Q: The target is prefoldin subunit 5 from Oomycota: MSTPPKEVNLVDLSLEQLSSLKTQLEKELQQLTVSFRGLREAQSRFSESKAALQSMAAVDLNKDVLVPLTASLFIPGKIASKDDVLVDVGTGYFVEQSISKAEQFMDRKVEFLQSNTEQLKTVVDGKRNTLEAVLMIMQQKVQEAQPTRPGN

The starting design is a 64-residue minibinder: QLPVFILSRKEVRRLIEDARDADRPSPIAAEMLRGARENGAKSFLIYFAIDADGNLLIIFQPRR

Predicted starting complex, target first:
Amino acid sequence: MSTPPKEVNLVDLSLEQLSSLKTQLEKELQQLTVSFRGLREAQSRFSESKAALQSMAAVDLNKDVLVPLTASLFIPGKIASKDDVLVDVGTGYFVEQSISKAEQFMDRKVEFLQSNTEQLKTVVDGKRNTLEAVLMIMQQKVQEAQPTRPGN
Amino acid sequence: QLPVFILSRKEVRRLIEDARDADRPSPIAAEMLRGARENGAKSFLIYFAIDADGNLLIIFQPRR
């Protein structure tokens, strides 16, 4: 479309134009769905990591734990600190932070991801509704073009 | 250089639970730890870390 837009009714499009629009919408929805899933997975990662940090308060620093390096290789370990964790805040360097500050960092990440997820959902829902309308109109145009059965 | 290991969030949670709960680690893990001590193995100090993407990591630190 090379002219300034007017709203074009889908019913006015040819089957060829509708088919092209369908293919474009399906491609866009596939890409957006992948992005939506990625945002939800990131949100889940930060929420679960926060929950793990909250459970560190009662850790015994003198207690040995068995650390899985591979499926068949384990080493003995001790947790070095229960009050601090190393955090990469986006700089590429790990910075020592208190558990409380690390939780605040993760809360801000979750809020950001939630906002982006809500915005993306609105776009996805809109494109999905348009695709459904395109499919309905295409089916109607195909049915209108089909010959009627002889012998009423 | 000491390795950085990415563990699943479930594995990291289990390590924390093993270090906090009196009934942990499991009897099998406790026997493996006892065997390692009897053979002279010493425990590595580990730090939990979180990367920018929210992954939990273990960083090993040598004792000083």
């Amino acid at each position: 479309m090379s002219t300034p837009p007017k709203e074009v009714n889908l019913v006015d499009l040819s089957l060829e134009q509708l088919s092209s629009l369908k293919t474009q919408l399906e491609k866009e929805l596939q890409q957006l769905t992948v992005s939506f899933r990625g945002l939800r997975e990131a949100q889940s990662r930060f929420s679960e990591s926060k929950a793990a940090l909250q459970s560190m308060a009662a850790v015994d620093l003198n207690k040995d734990v068995l650390v899985p390096l591979t499926a068949s290789l384990f080493i003995p370990g001790k947790i070095a600190s229960k009050d601090d964790v190393l955090v990469d805040v986006g700089t590429g360097y790990f910075v020592e932070q208190s558990i409380s500050k690390a939780e605040q960092f993760m809360d801000r990440k979750v809020e950001f991801l939630q906002s982006n997820t809500e915005q993306l959902k609105t776009v996805v829902d809109g494109k999905r509704n348009t695709l459904e309308a395109v499919l309905m109109i295409m089916q109607q145009k195909v049915q209108e073009a089909q010959p009627t059965r002889p012998g009423n | 250089q000491l390795p950085v290991f990415i563990l699943s969030r479930k594995e990291v949670r289990r390590l924390i639970e093993d270090a906090r709960d009196a009934d942990r680690p499991s009897p099998i893990a406790a026997e493996m730890l006892r065997g390692a001590r009897e053979n002279g193995a010493k425990s590595f100090l580990i730090y939990f870390a979180i990367d920018a993407d929210g992954n939990l990591l273990i960083i090993f630190q040598p004792r000083r």

A: All structures and rankings here are computed predictions, and none has been tested by experiment.

Q: What happens with L15A, L45Y and F60L together?

A: This variant ranks lower. Binder Leu15, in the first helix, rests against target Val65 and Val67, and Phe60, in the third strand, against target Leu69 and Ile75. Their smaller replacements keep no lasting contact. In the second strand, Tyr45 gives up target Ala80 and only grazes Lys78, and the binder shifts its pose. Lost hydrophobic contact is a plausible cause, though no single substitution can be blamed.

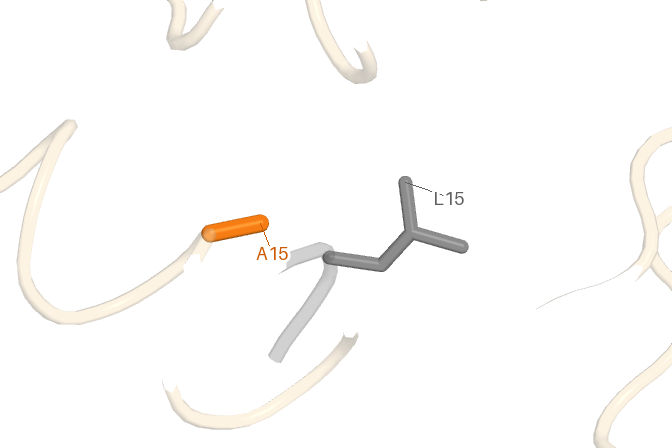
L15A, with the old binder laid onto the new pose and no target residue near enough to draw; close-ups show old side chains in gray, new ones in orange and target residues in blue. In every panel, a dashed line is a polar contact in that particular model; only those that persist from model to model count as bonds in the text.

Q: What about D18Q, A29T and S43R?

A: The combination is inferior by the score. In the second strand, binder Ser43 hydrogen-bonds to target Asp64 and touches Pro76, Gly77 and Lys78. Arg43 loses these contacts and puts a positive charge near that lysine, which may be repulsive. Thr29, in the second helix, loses target Leu66, while Gln18, in the first, trades a hydrogen bond with target Lys63 for one to the Leu66 backbone.

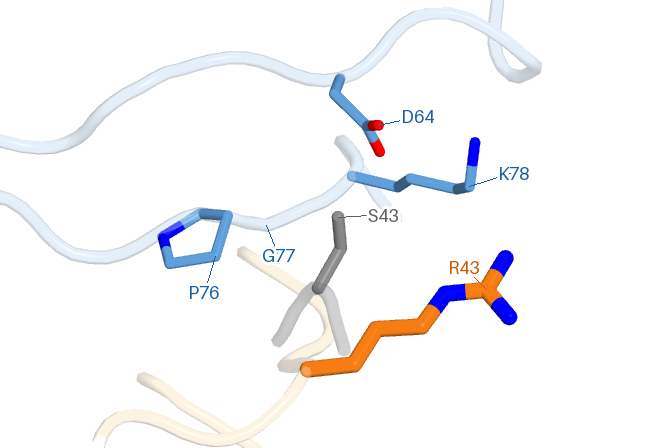
S43R with target Asp64, Pro76, Gly77 and Lys78.

Q: How does A36M fare?

A: It ranks higher and becomes the parent sequence. Binder Ala36, in the second helix, hardly reaches target Pro76, whereas the longer, flexible methionine settles against Ile75. The pose also shifts: binder Ile16 and Ala19 meet target Pro68, and Ala19 meets Leu69, while binder Phe5 leaves Leu69 and Arg9 leaves Arg45 and Glu48. The gain may come from the new hydrophobic contact, the rearrangement or both.

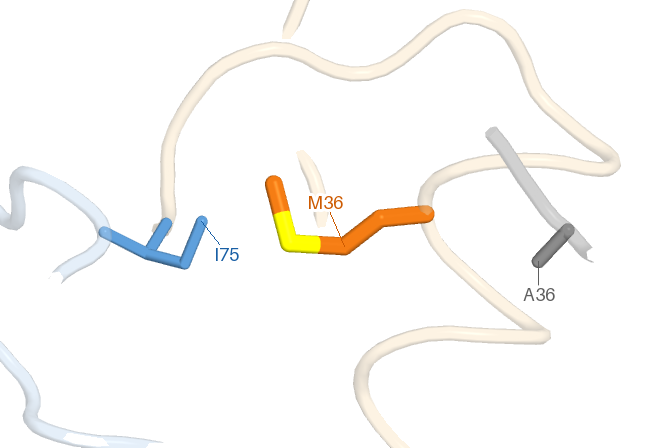
A36M with target Ile75, the old binder laid onto the new pose.

Q: And L45I on that parent sequence?

A: The ranking is about the same, so Leu45 stays. This binder strand residue now lies against target Lys78 and Ala80, and isoleucine keeps only Ala80. The lysine contact appears dispensable.

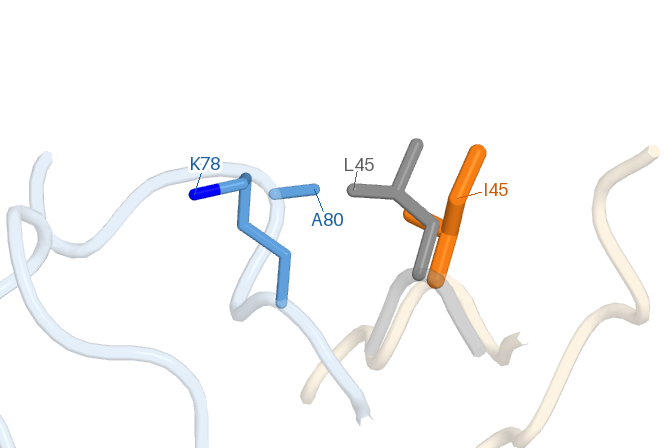
L45I with target Lys78 and Ala80.

Q: What does A22S do?

A: It leaves the ranking essentially unchanged and is not kept. This binder loop position hydrogen-bonds to target Ala71 backbone to backbone, which alanine and serine can do equally well.

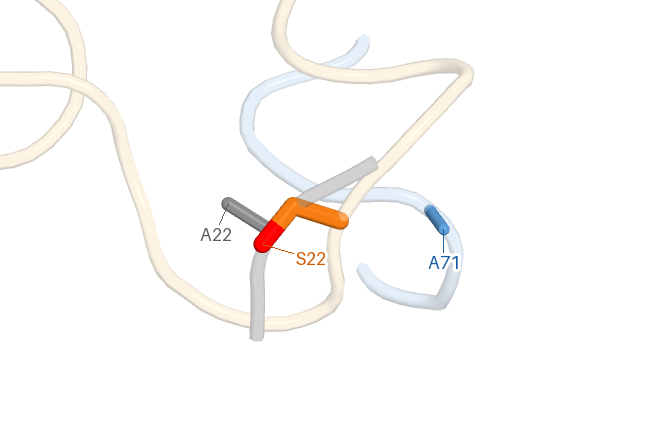
A22S with target Ala71.

Q: How do L15Y, S43T and I50K compare?

A: Together they rank lower. Binder Ile50, in the second strand, sits against target Leu53 and Met106. Lysine keeps the backbone bonds and Met106, and reaches target Val87 and Gln97, but loses Leu53. A charge may be unwelcome in such hydrophobic surroundings, and the neighboring binder turn loses hydrogen bonds to target Arg45 and Ser49. Tyr15 also moves from target Leu69 to Val67, while Thr43 retains Pro76, so the cause is not isolated.

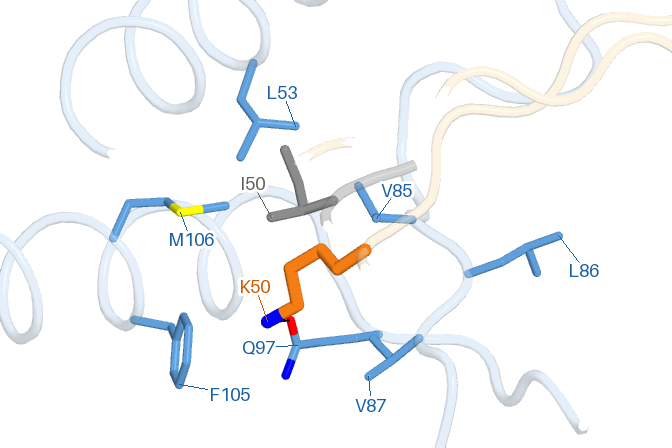
I50K with target Leu53, Val85, Leu86, Val87, Gln97, Phe105 and Met106.

Q: What is the result of L56E?

A: It ties with the parent sequence, which stands. Binder Leu56, in the third strand, hydrogen-bonds through its backbone to target Ser49. Glutamate only brushes Ser49 and Ala52, while binder Ile50 gains contact with Ser49. The position seems not to need a hydrophobic side chain.

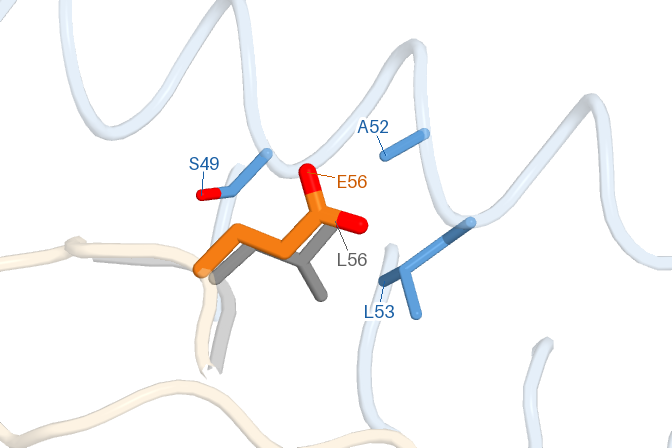
L56E with target Ser49, Ala52 and Leu53.

Q: What about M32F, L45I and A49I?

A: This variant is inferior by the score. Binder Phe32, in the second helix, still meets target Leu69, and Ile49, in the second strand, still meets Leu86 and Phe94. Elsewhere, binder Ile46 loses target Gly77 and Phe60 loses Val67, although Leu56 gains contacts. Since L45I alone is neutral, added bulk at 32 or 49 may be disturbing the fit.

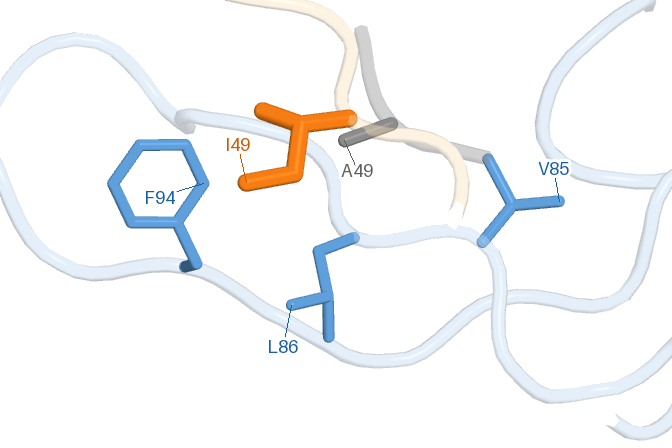
A49I with target Val85, Leu86 and Phe94.

Q: And R20Y, A29F and R63E?

A: They rank lower. In the binder's first helix, Arg20 scarcely reaches target Ala71, while tyrosine lies against Pro68 and Phe74. Phe29 keeps target Leu69, but binder Met32 loses it and Ala19 loses Pro68, so the new rings may displace existing contacts. Glu63, in the third strand, loses arginine's contact with target Lys78 and forms no salt bridge despite its opposite charge.

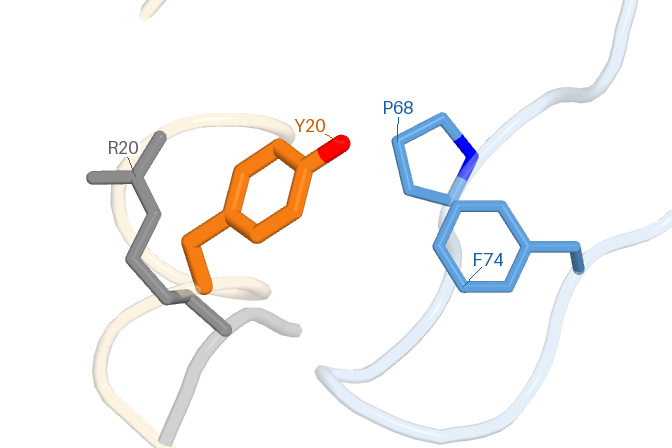
R20Y with target Pro68 and Phe74.

Q: How do A22S, Y47H and L56Q fare?

A: The variant is superior by the score, and all three substitutions enter the parent sequence. Binder Gln56 touches target Ser49 and hydrogen-bonds to the Glu48 backbone; its amide can donate such a bond, which leucine's side chain cannot. Ser22 keeps the backbone bond to target Ala71, and His47, in the second strand, keeps tyrosine's contacts with Ala80 and Leu86. New hydrogen bonds join binder Asp23 to target Ser72 and binder Asn55 to target Arg45. These polar contacts may explain the gain, but the credit belongs to the set, in which A22S alone is neutral.

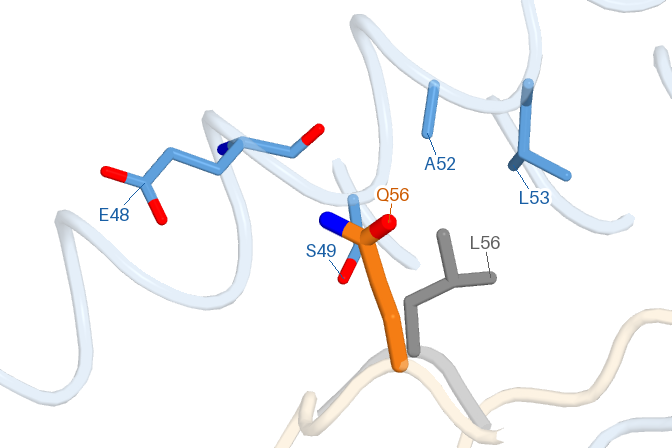
L56Q with target Glu48, Ser49, Ala52 and Leu53.

Q: What happens with I46T, H47D and F48I?

A: The design ranks lower. All three lie in the binder's second strand, which keeps its backbone bonds. Thr46 adds a hydrogen bond to the target Lys78 backbone but loses isoleucine's close fit against Gly77 and Lys78. Asp47 loses target Leu86, while Ile48 retains Met56 and Val85. Backbone pairing probably needs nonpolar side-chain contact to support it.

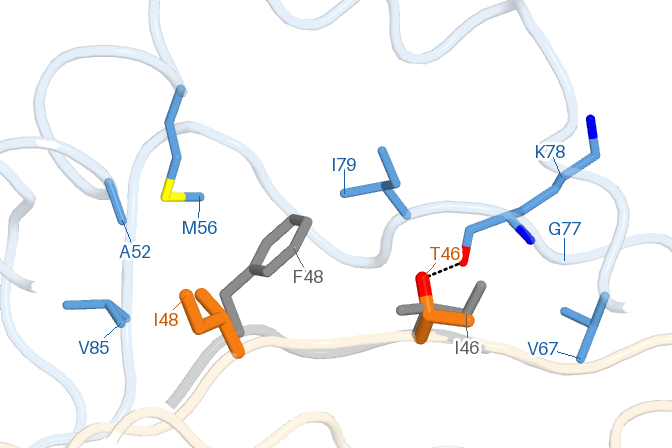
I46T and F48I with target Ala52, Met56, Val67, Gly77, Lys78, Ile79 and Val85.

Q: What does D51E do?

A: The ranking holds level, and Asp51 stays. At this end of the binder's second strand, either acid only skims target Asp88 and Phe94. Binder Arg9 gains a salt bridge to target Glu48, while His47 loses target Leu86 and Asn55 its bond to Arg45, with no net benefit.

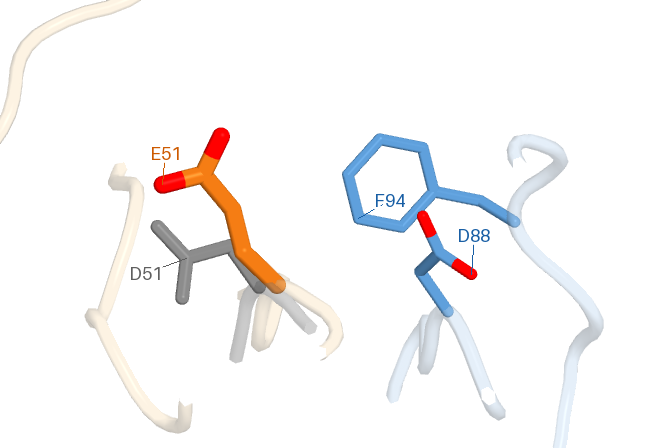
D51E with target Asp88 and Phe94.

Q: What about A19L, S22I and G54I?

A: By the score, this variant is inferior. Binder Ala19 nestles against target Pro68, Leu69 and Thr70, and both it and Ser22 bond to the Ala71 backbone. The larger residues lose those bonds and the Leu69 contact, and binder Asp23 lets go of target Ser72. Ile54, in the third strand, gains target Phe46, Phe105 and Met106, but the variant falls behind nonetheless. Close backbone approach near Ala71 may require small side chains.

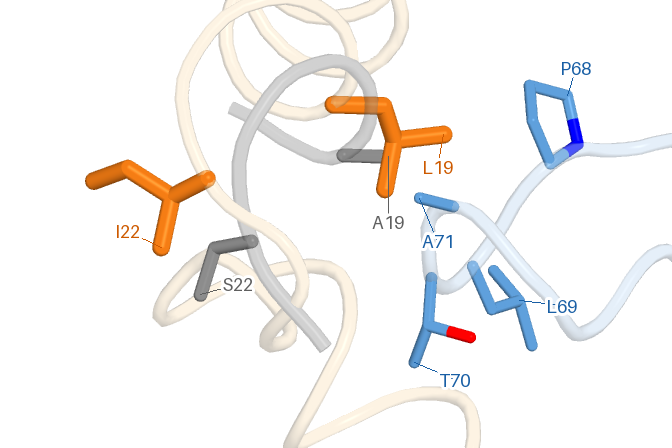
A19L and S22I with target Pro68, Leu69, Thr70 and Ala71.

Q: And L15D on its own?

A: It ranks lower. Binder Leu15 covers target Leu69, whereas the short, charged aspartate makes no stable contact. Binder Ala19 also loses target Pro68 and Thr70, and Asp23 loses Ser72. This suggests that Leu15 helps hold the first helix against this target segment.

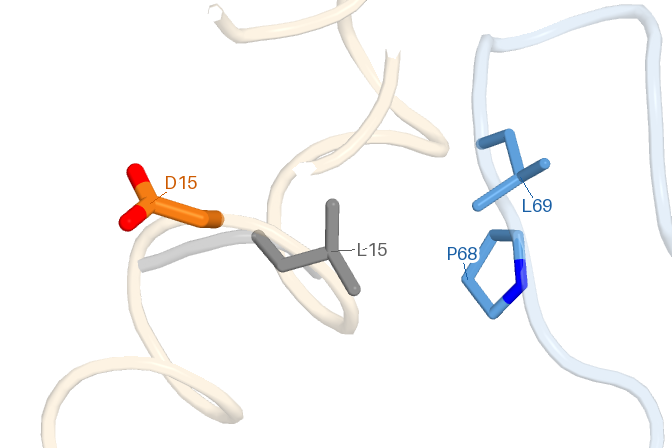
L15D with target Pro68 and Leu69.

Q: How does F48Y compare?

A: It ranks about level and is not adopted. Binder Tyr48 keeps target Met56 and the backbone bond to Leu86 but loses Val85. The added hydroxyl seems tolerated, perhaps because the ring remains.

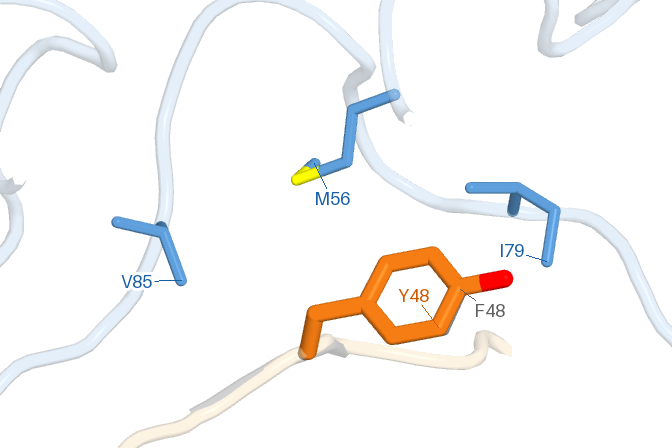
F48Y with target Met56, Ile79 and Val85.

Q: What about R20L?

A: There is no real change in rank, so Arg20 stays. This binder helix position is peripheral: arginine only grazes target Ala71, and leucine only grazes Ala71 and Phe74, which probably leaves little to gain or lose.

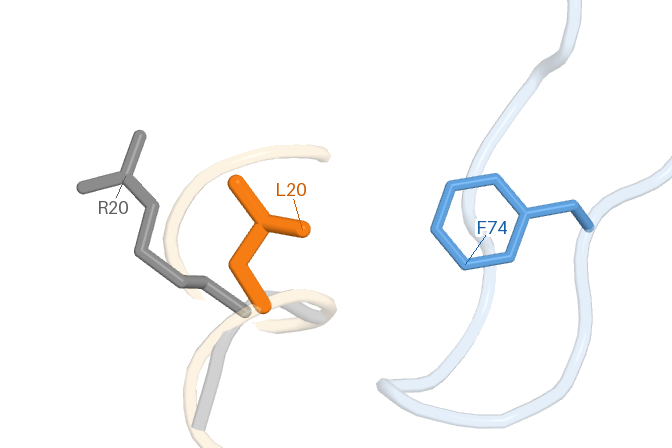
R20L with target Phe74.

Q: What comes of I16F, M36F and L45E?

A: The variant is on a par with the parent sequence, which is retained. On the binder's helices, Phe16 keeps target Pro68 and Phe36 keeps Ile75, so rings can apparently serve at both sites. Binder Glu45 keeps target Ala80 but loses Lys78 and forms no salt bridge with it.

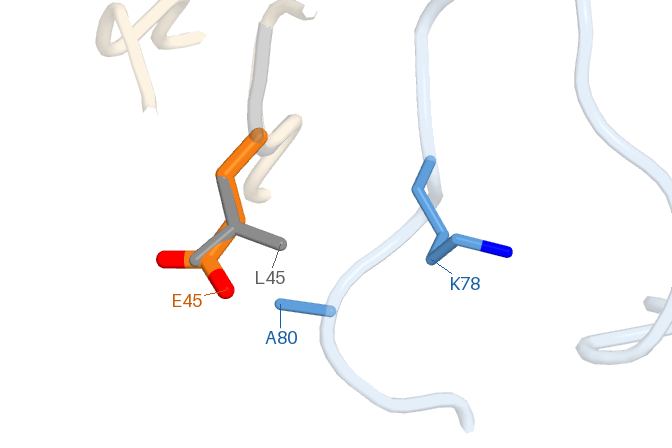
L45E with target Lys78 and Ala80.

Q: And P25T, K42D and F48D?

A: This set ranks lower. Binder Asp48 keeps target Met56 and the Leu86 backbone bond but loses Val85. The neutral F48Y also loses Val85, so a charge in this hydrophobic patch is a likelier problem. Thr25, in the binder loop, still touches target Thr70, yet nearby Ser22 and Asp23 lose their bonds to target Ala71 and Ser72, so removing proline may matter too. Binder position 42, in the second strand, remains marginal.

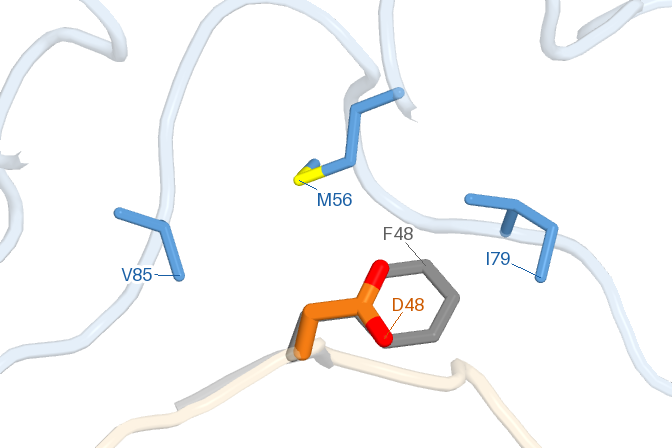
F48D with target Met56, Ile79 and Val85.

Q: Which design is best overall?

A: The one carrying A22S, A36M, Y47H and L56Q. It ranks far higher than the start, and its interface is predicted with confidence: QLPVFILSRKEVRRLIEDARDSDRPSPIAAEMLRGMRENGAKSFLIHFAIDADGNQLIIFQPRR

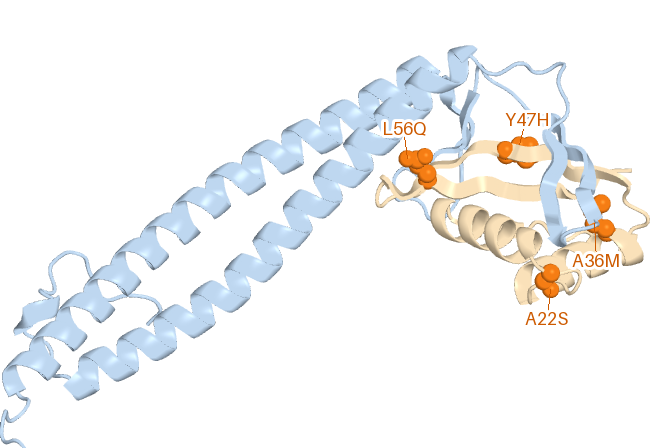
The final complex, with the target in pale blue, the binder in pale orange and side chains that differ from the start as orange spheres.

Q: What does this target want from a binder?

A: The predictions favor a binder strand, Phe44 to Ile50 and on into Ala52, that pairs with the target backbone at Pro76, Lys78, Ala80, Leu86 and Asp88. They favor hydrophobic side chains along it: Ile46 by target Gly77 and Lys78, phenylalanine or tyrosine at 48 by Met56, and Ile50 by Leu53 and Met106.

On the binder's helices, they favor Leu15 against target Leu69 and a large hydrophobic residue at 36 against Ile75. Small residues at binder 19 and 22 appear to suit backbone bonding to target Ala71, and Gln56 offers a hydrogen bond to the target Glu48 backbone. Binder positions 20, 45 and 51 tolerate some change.

The clearest thing to avoid is aspartate at binder 15. Evidence from combined substitutions also argues, less firmly, against charges at 48 or 50, arginine at 43 near target Lys78, a smaller residue at 60, and extra bulk at 19, 22, 29, 32 or 49.